# Shaping a minibinder for a cupin protein

A phenylalanine sits in a loop near the end of the target chain, its aromatic ring offering a partner a flat, oily surface. The target is a cupin domain-containing protein from Solirubrobacterales, possibly just one domain of it, and the binder is a 70-residue miniprotein with three helices. All structures and binding effects described here are computed, and none comes from a laboratory measurement.

Target sequence: MPVPGDTFSLTDHEHLTVTTLTDDLLEVDARWDPSDDEPHPLPHRHPNQDEHFVVLEGELTARTDGVEHVLRAGDTIDVPRGTTHAMWNTHAGPTRATWQVRPALRTAEMWATLDGLRRAAGRMPTPEEGAAFLETYAPEFELAL

Starting binder: SRAERRRRVLRGVREILRELSRRYGVSVGPFHHLYAPLAYDVGDRDVEELLREFRAVVEAMFRELRRRRQ

Predicted complex (target, then binder):
């Protein structure tokens, strides 16, 4: 079970450090390093969680329900449950934000599992690993196909 | 270019997921991080061969999910 202070890398360019974890709140310090992220990440949604972001440094581009927002230091955005969204940094410097997820559910555990699967160097997950992941974390994450 | 390759891979991934979700009656969450090696670091691999591999793995995953639900 993740604890405050734990750090996960969801990609080579997206890093999260847990700052608060209770049943009601998962909060992380999120960092997006500059990357060549064209095309943008696939859109998704969280059916059972609300998200809130406070941008602290840099520029965060967020697309919510097809509308693109460029957020700078001091800007915030709410992503209510069920909202289709994707976020990325295509600017020259790092971007940092406070990222809150309410309720926490098993999202921090999901991130730790993703980090572990990603670190399994250079291979696709096995069908068993993928099935287990999807069965376990389907309530937290939906692809908006 | 790398961007064009990524677009082709991501489009193919999306199409495969849509088709297989429908065929197997499985609703899947968006786990683009599981697809990162396919989408962002594919090197010189042929995109069609990559998508065939992805399709085979996802189909095996969906069959395993159905088996667990029986």
């Amino acid at each position: 079970m993740p604890v405050p202070g734990d750090t996960f890398s969801l990609t080579d360019h997206e890093h999260l450090t847990v700052t608060t974890l209770t049943d009601d709140l998962l909060e992380v310090d999120a960092r997006w390093d500059p990357s060549d992220d064209e095309p943008h990440p696939l859109p998704h949604r969280h059916p059972n969680q609300d998200e809130h972001f406070v941008v602290l440094e840099g520029e965060l581009t967020a697309r919510t329900d097809g509308v693109e927002h460029v957020l700078r230091a001091g800007d915030t955005i709410d992503v209510p449950r069920g909202t289709t969204h994707a976020m990325w940094n295509t600017h020259a410097g790092p971007t940092r934000a406070t990222w809150q997820v309410r309720p926490a559910l098993r999202t921090a555990e999901m991130w730790a599992t993703l980090d572990g699967l990603r670190r399994a160097a250079g291979r696709m997950p096995t069908p068993e690993e993928g099935a287990a992941f999807l069965e376990t974390y389907a309530p937290e994450f939906e692809l908006a196909l | 270019s790398r961007a064009e390759r990524r677009r082709r891979v991501l489009r193919g991934v999306r199409e495969i997921l849509r088709e297989l979700s429908r065929r197997y009656g499985v609703s899947v969450g968006p786990f683009h991080h599981l697809y990162a090696p396919l989408a962002y670091d594919v090197g010189d691999r042929d995109v069609e061969e990559l998508l065939r591999e992805f399709r085979a793995v996802v189909e095996a995953m969906f069959r395993e999910l159905r088996r667990r639900r029986q």

That phenylalanine is the target's Phe141, and binder helix 2 lies against it and the nearby Leu114, Phe133 and Leu134. Helix 1 runs beside an acidic target loop, Asp36 to Pro39, while helix 3 follows the target from Met124 to Glu135. Each step makes one or two changes to the incumbent, the best binder so far, and is compared with it.

## The flanking helices and the acidic loop

What does M61I+E64Q do in helix 3? Binder Met61 rests against the target's Pro127 and Gly130, and Glu64 against Ala131. Computed binding stays about level, so the starting design remains the incumbent. Ile61 also reaches target Ala131, and Gln64 hydrogen-bonds to the backbone of Glu128, yet these additions bring no clear benefit.

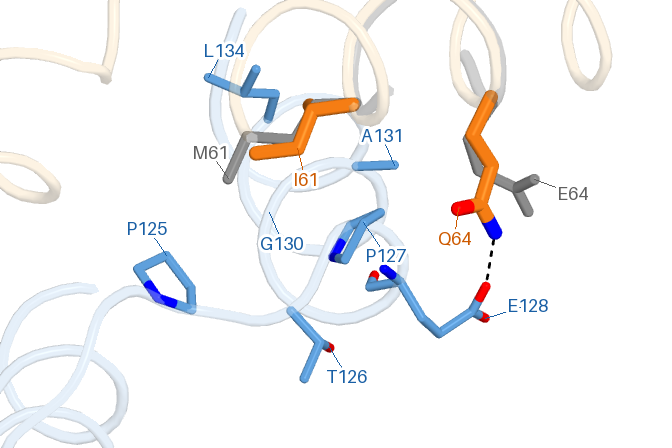
M61I+E64Q beside target Pro127, Glu128, Gly130 and Ala131, with old side chains gray, new ones orange and target residues blue. In every panel, a dashed line is a polar contact in that particular model; the text goes by what most predictions agree on, which may be fewer bonds.

How does R7I+Y40R fare? Arg7 in helix 1 touches the target's Pro39, while Tyr40, in a binder loop, only grazes Pro39 to Pro41. Predicted binding hardly moves, and neither change is kept. Ile7 meets target Asp37. Arg40 forms a salt bridge with target Asp12 but also sits near Arg118, so attraction and repulsion may cancel.

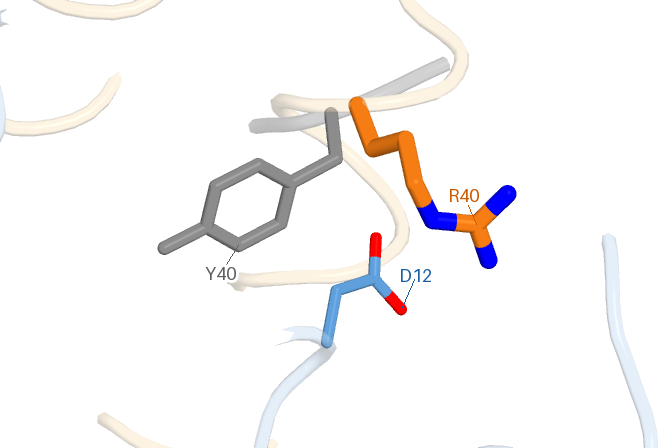
Y40R near target Asp12, with the old binder laid onto the new pose.

What comes of A36R+V57F? Ala36 in helix 2 has no lasting target contact, and Val57 in helix 3 touches the target's Met124. The variant is predicted to bind more tightly and becomes the incumbent. Arg36 lies against target Thr11 and forms salt bridges with Glu14 and Glu38, while Phe57 spreads along Met124 to Pro127. Both matching charge and a broader nonpolar surface could help, and this step cannot separate them.

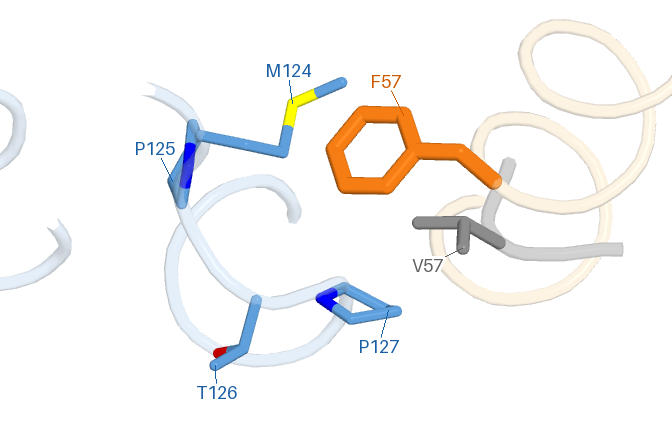
V57F beside target Met124, Pro125, Thr126 and Pro127.

Does R6Q matter in helix 1? Binder Arg6 hydrogen-bonds to the backbone of the target's Asp36 and touches Glu38 and Pro39. Computed binding is much the same, and Arg6 stays. Gln6 lies against target Asp37 and Pro39 without the hydrogen bond, which suggests that neither this bond nor the positive charge is essential here.

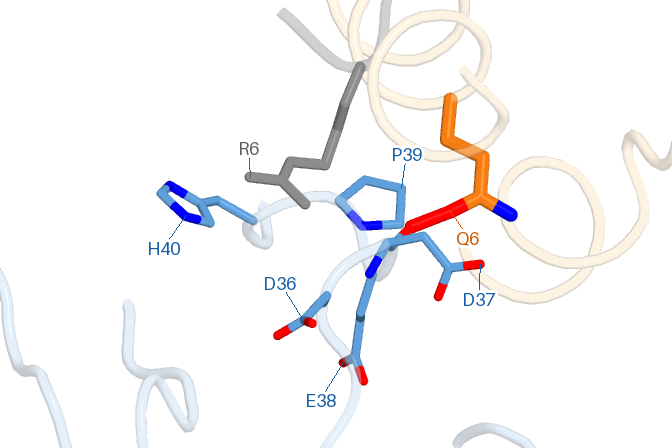
R6Q beside the target loop from Asp36 to His40.

## The start of helix 2 and the target's tail

What happens with V28Y+L65M? Val28 in helix 2 touches the target's Leu143, and Leu65 in helix 3 touches Ala131 and Glu135. Computed binding goes down, so the incumbent holds. Tyr28 adds target Leu145 and Met65 adds Leu134, but helix 1 loses contact with target Pro39, His40 and Pro43. The new side chains may shift the binder at a cost elsewhere.

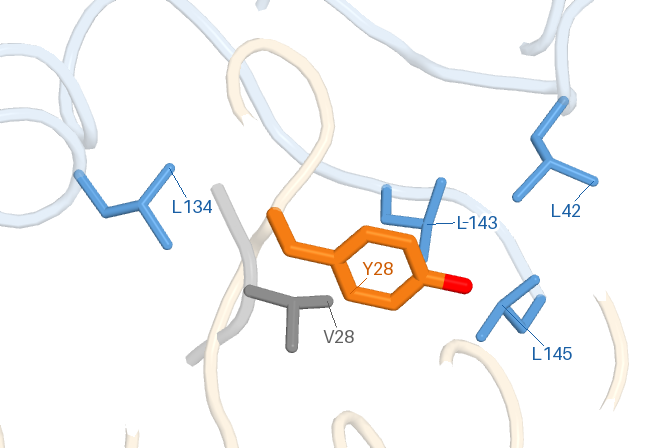
V28Y among target Leu42, Leu134, Leu143 and Leu145.

How does the target receive S27N+H32Y? Ser27, in the loop before helix 2, makes no persistent contact, while His32 lies against the target's Pro41, Phe141 and Leu143. The model predicts tighter binding, and both changes are carried forward. Asn27 hydrogen-bonds to the backbone of target Ala138. Tyr32 keeps the histidine's partners and adds Leu42 and His44, so its larger ring plausibly fills the space between the two target loops better, though the credit may be shared.

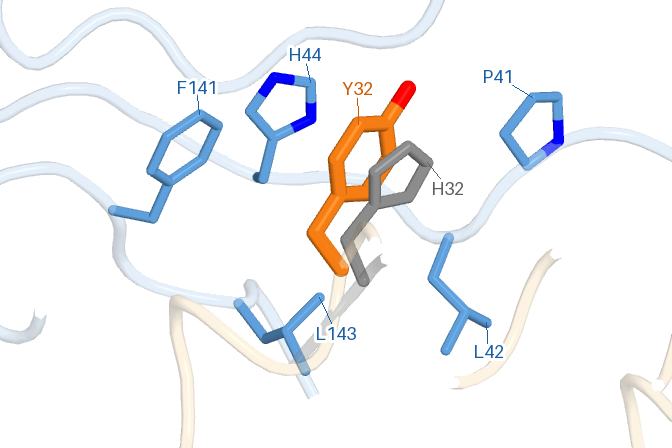
H32Y among target Pro41, Leu42, His44, Phe141 and Leu143.

And V28P on its own? Binder Val28 still rests against the target's Leu143. Computed binding goes up, and Pro28 joins the incumbent. It touches target Leu143 and Leu145, while binder Asn27 moves its hydrogen bond from the backbone of Ala138 to that of Leu143. Tyr28 reaches the same leucines, so those contacts alone are an unlikely explanation. Proline fits well at the start of a helix and may steady the local backbone.

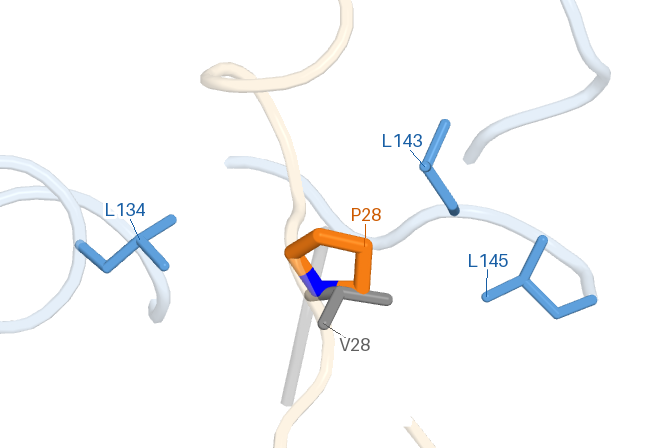
V28P near target Leu134, Leu143 and Leu145.

What is the effect of A3R+Y40L? Ala3 in helix 1 touches the target's Asp37, and the loop residue Tyr40 now touches Glu38 and Pro39. Predicted binding is essentially unchanged, as is the incumbent. Arg3 finds no regular partner despite the acidic loop nearby, and Leu40 takes over the tyrosine's contacts. Both positions appear tolerant.

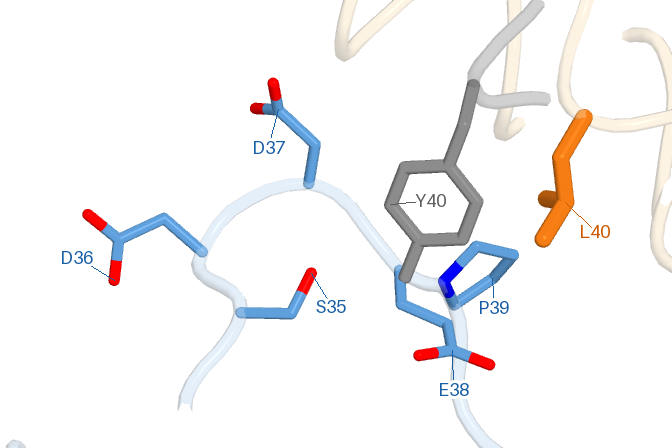
Y40L beside the target stretch from Ser35 to Pro39.

Where does N27L+L65F lead? Binder Asn27 touches the target's Glu142 and hydrogen-bonds to the backbone of Leu143, while Leu65 lies over Ala131, Leu134 and Glu135. This variant is predicted to bind far more weakly and is dropped. Leu27, whose side chain cannot form hydrogen bonds, now meets target Arg45, and Phe65 meets Leu143. Such different partners suggest a displaced binder, which either change could cause.

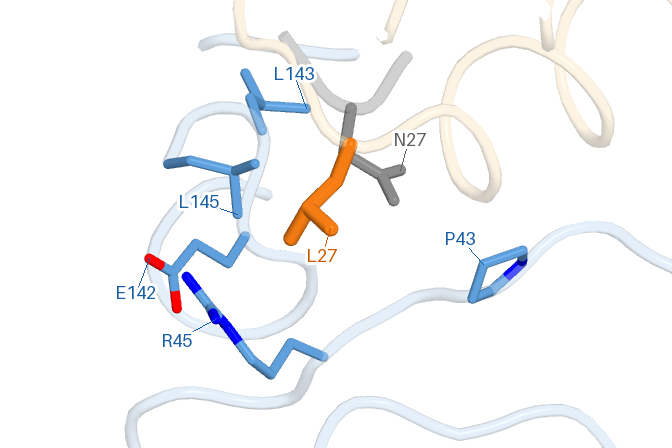
N27L near target Pro43, Arg45, Glu142, Leu143 and Leu145, with the old binder laid onto the new pose.

## Along helix 2

What does H33L+L34I do midway along helix 2? Binder His33 touches the target's Phe141, and Leu34 touches Leu114 and Leu117. Computed binding rises, making this the new incumbent. Leu33 contacts target Met110 and Leu114 as well as Phe141, and Ile34 adds Pro125 and Phe133. These surroundings are nonpolar, so removing a polar ring and reshaping its neighbor probably improves the fit, although neither change is tested alone.

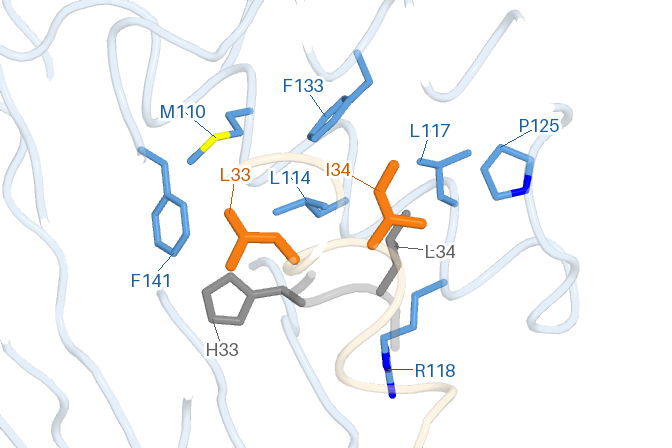
H33L+L34I among target Met110, Leu114, Leu117, Pro125, Phe133 and Phe141.

How does P30V+P37K turn out, replacing both of these helix 2 prolines? Pro30 nestles among the target's Phe133, Leu134, Tyr137 and Ala138, and Pro37 touches Thr11 and Arg118. Weaker binding is predicted, and the prolines stay. Val30 shifts toward target Met110, Trp111, Leu114 and Phe141, while binder Leu33 loses Met110. Lys37 forms a salt bridge with target Asp12 but approaches Arg118. Altered packing, charge repulsion or both may be responsible.

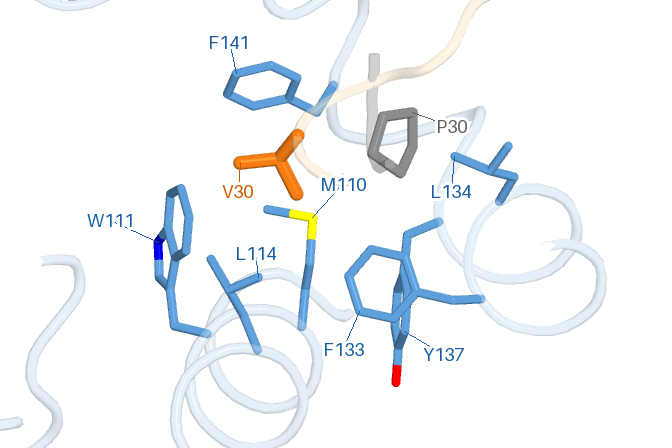
P30V among target Met110, Trp111, Leu114, Phe133, Leu134, Tyr137 and Phe141.

What follows from I34F+M61E? Binder Ile34 lies among the target's Leu114, Leu117, Pro125 and Phe133, and Met61 in helix 3 covers Pro127, Gly130, Ala131 and Leu134. Computed binding falls steeply, and the variant is set aside. The model cannot place it reliably, so there are no new contacts to read. General chemistry suggests that Phe34 may be too bulky, or that Glu61 pays heavily for burying a charge against nonpolar residues.

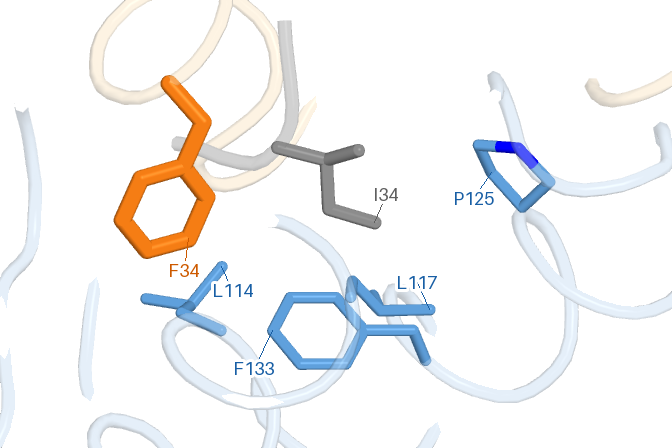
I34F near target Leu114, Leu117, Pro125 and Phe133, with the variant laid onto the earlier design's pose.

What about R18W+G29F? Arg18 in helix 1 touches the target's Leu145, and Gly29 in helix 2 just brushes Phe141 to Leu143. The pair is predicted to bind much more weakly and is not kept. Trp18 meets target Leu42, and Phe29 meets Leu42, His44 and Phe141. Binder Tyr32 already uses that region in the incumbent, so the added rings may crowd it.

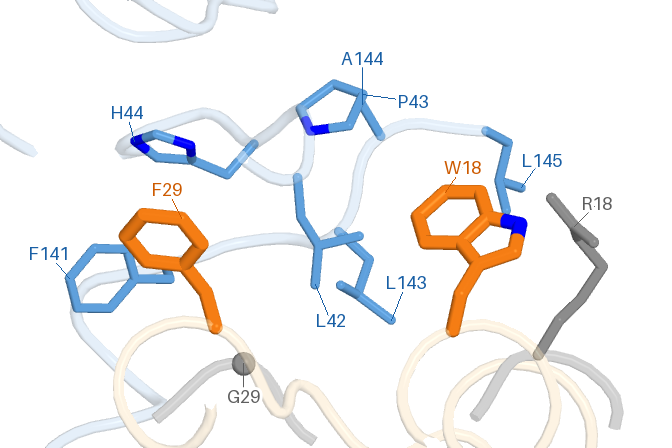
R18W+G29F near target Leu42, His44, Phe141 and Leu145.

What difference does P37S+F54M make? Binder Pro37 touches the target's Thr11 and Arg118, while Phe54 in helix 3 has no sustained target contact. Predicted binding tightens, and both changes enter the incumbent. Ser37 hydrogen-bonds to the backbone of target Leu10, touches Leu114 and Arg118, and bonds to Arg118 through its own backbone. These bonds are the likelier source of the gain. Met54 also stays clear of the target, but could act through the binder's fold.

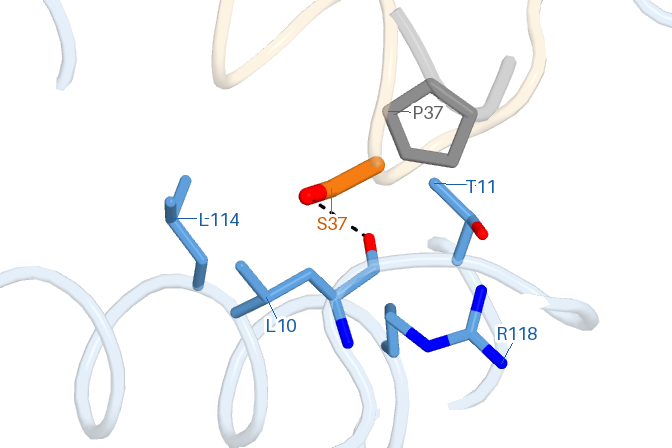
P37S among target Leu10, Thr11, Leu114 and Arg118.

## Rim and center

Does E64S alter the picture in helix 3? Binder Glu64 touches the target's Ala131 and Glu128, placing like charges close together. Computed binding holds about steady, so Glu64 remains. Ser64 removes the like-charge pairing but scarcely reaches the target. The two effects may offset each other, or the position may matter little, as the earlier Gln64 variant also suggests.

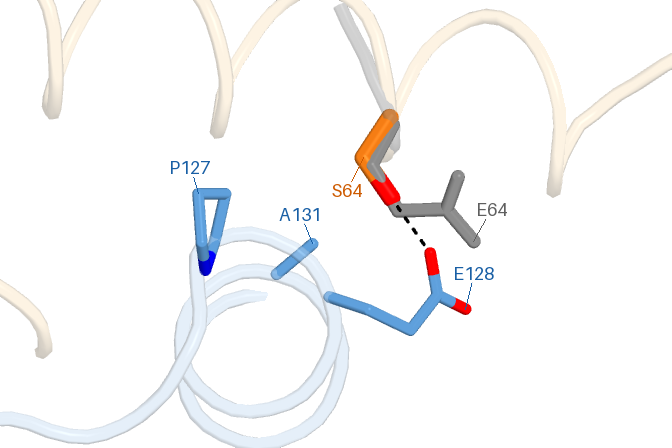
E64S near target Pro127, Glu128 and Ala131.

What does R2H+Y32M bring? Arg2 in helix 1 forms a salt bridge with the target's Asp37. Tyr32 in helix 2 touches Leu42, Phe141 and Leu143 and hydrogen-bonds to the Leu42 backbone. Computed binding declines, leaving the incumbent in place. His2 touches target Asp36 and hydrogen-bonds to Asp37, while Met32 keeps the tyrosine's neighbors and adds Pro41 and His44. The lost salt bridge, or the lost ring and its hydrogen bond, may outweigh this wider reach.

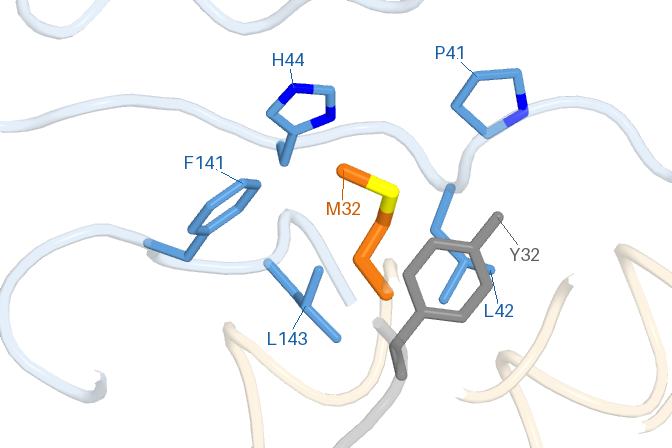
Y32M among target Pro41, Leu42, His44, Phe141 and Leu143.

What if L33H+S37P restores two starting residues in helix 2? Leu33 touches the target's Met110, Leu114 and Phe141, and Ser37 hydrogen-bonds with Leu10 and Arg118. The variant is predicted to bind more weakly, so Leu33 and Ser37 stay. His33 has the same neighbors as the leucine but puts polar atoms among them. Pro37 makes only glancing contact and loses the hydrogen bonds. This agrees with the earlier steps at both positions without isolating either.

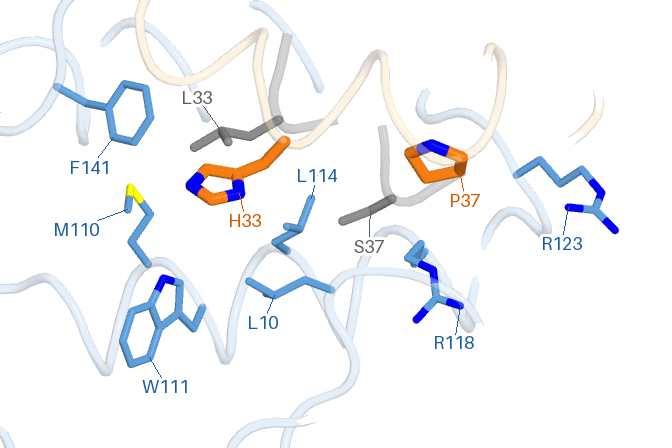
L33H+S37P near target Leu10, Met110, Leu114, Arg118 and Phe141.

How does A3E+I34N play out? Ala3 in helix 1 touches the target's Asp37, and Ile34 in helix 2 touches Leu117 and Phe133. Computed binding drops sharply, and neither change is adopted. Glu3 sits near the like-charged target Asp36, and binder Arg2 loses its salt bridge with Asp37. Asn34 retains target Leu117 but loses Phe133. Both repulsion at the rim and a polar amide in an oily patch are plausible causes.

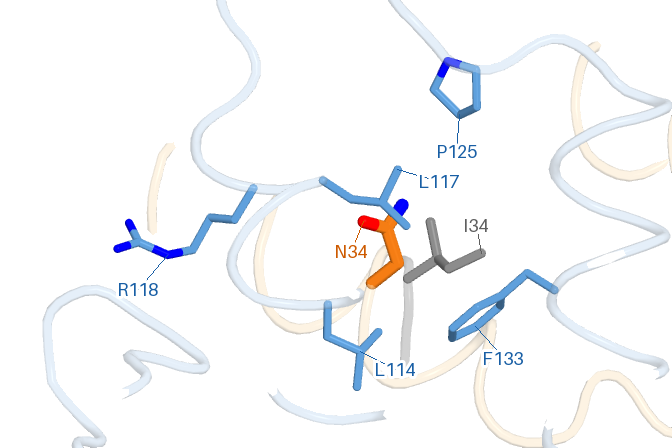
I34N among target Leu114, Leu117, Arg118, Pro125 and Phe133.

## What this target wants from a binder

The best design overall is the incumbent formed by P37S+F54M. It carries S27N+V28P+H32Y+H33L+L34I+A36R+P37S+F54M+V57F and is predicted to bind far more tightly than the start, with a confidently modelled interface.

Final binder: SRAERRRRVLRGVREILRELSRRYGVNPGPFYLIYRSLAYDVGDRDVEELLREMRAFVEAMFRELRRRRQ

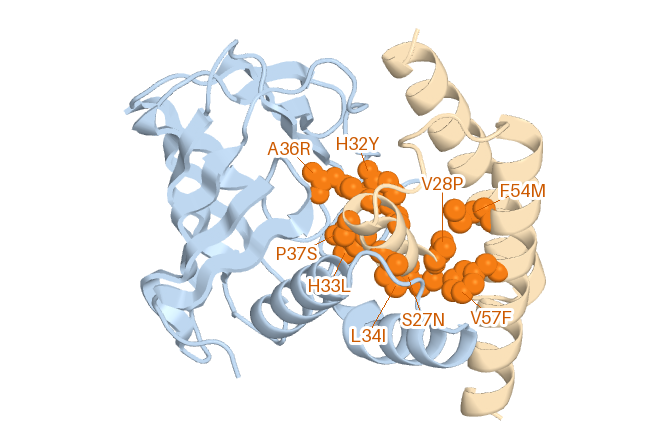
The whole final complex, with the target pale blue, the binder pale orange and side chains that differ from the start as orange spheres.

The predictions favor a nonpolar center on binder helix 2, with Pro30, Phe31, Leu33 and Ile34 covering the target's Met110, Leu114, Leu117, Phe133, Leu134 and Phe141. Helix 3 extends this surface with a broad ring at position 57 and nonpolar, flexible or branched residues at 61 and 65, as in Met61 and Leu65.

Around that center, they favor side chains that can hydrogen-bond to the target's backbone, namely binder Asn27, Tyr32 and Ser37, along with Arg36 facing target Glu14. Pro28 is the only gain traced to a single change, so the other preferences are less certain. Binder positions 6, 40 and 64 appear forgiving.

The modelled losses argue against polar or charged residues at binder positions 33, 34 and 61, and against added aromatic bulk at 18, 28, 29, 34 and 65. They also discourage an acid facing the target's Asp36 or a base beside its Arg118. Each warning comes from paired changes, but together they favor matching shape and polarity over simply adding contacts.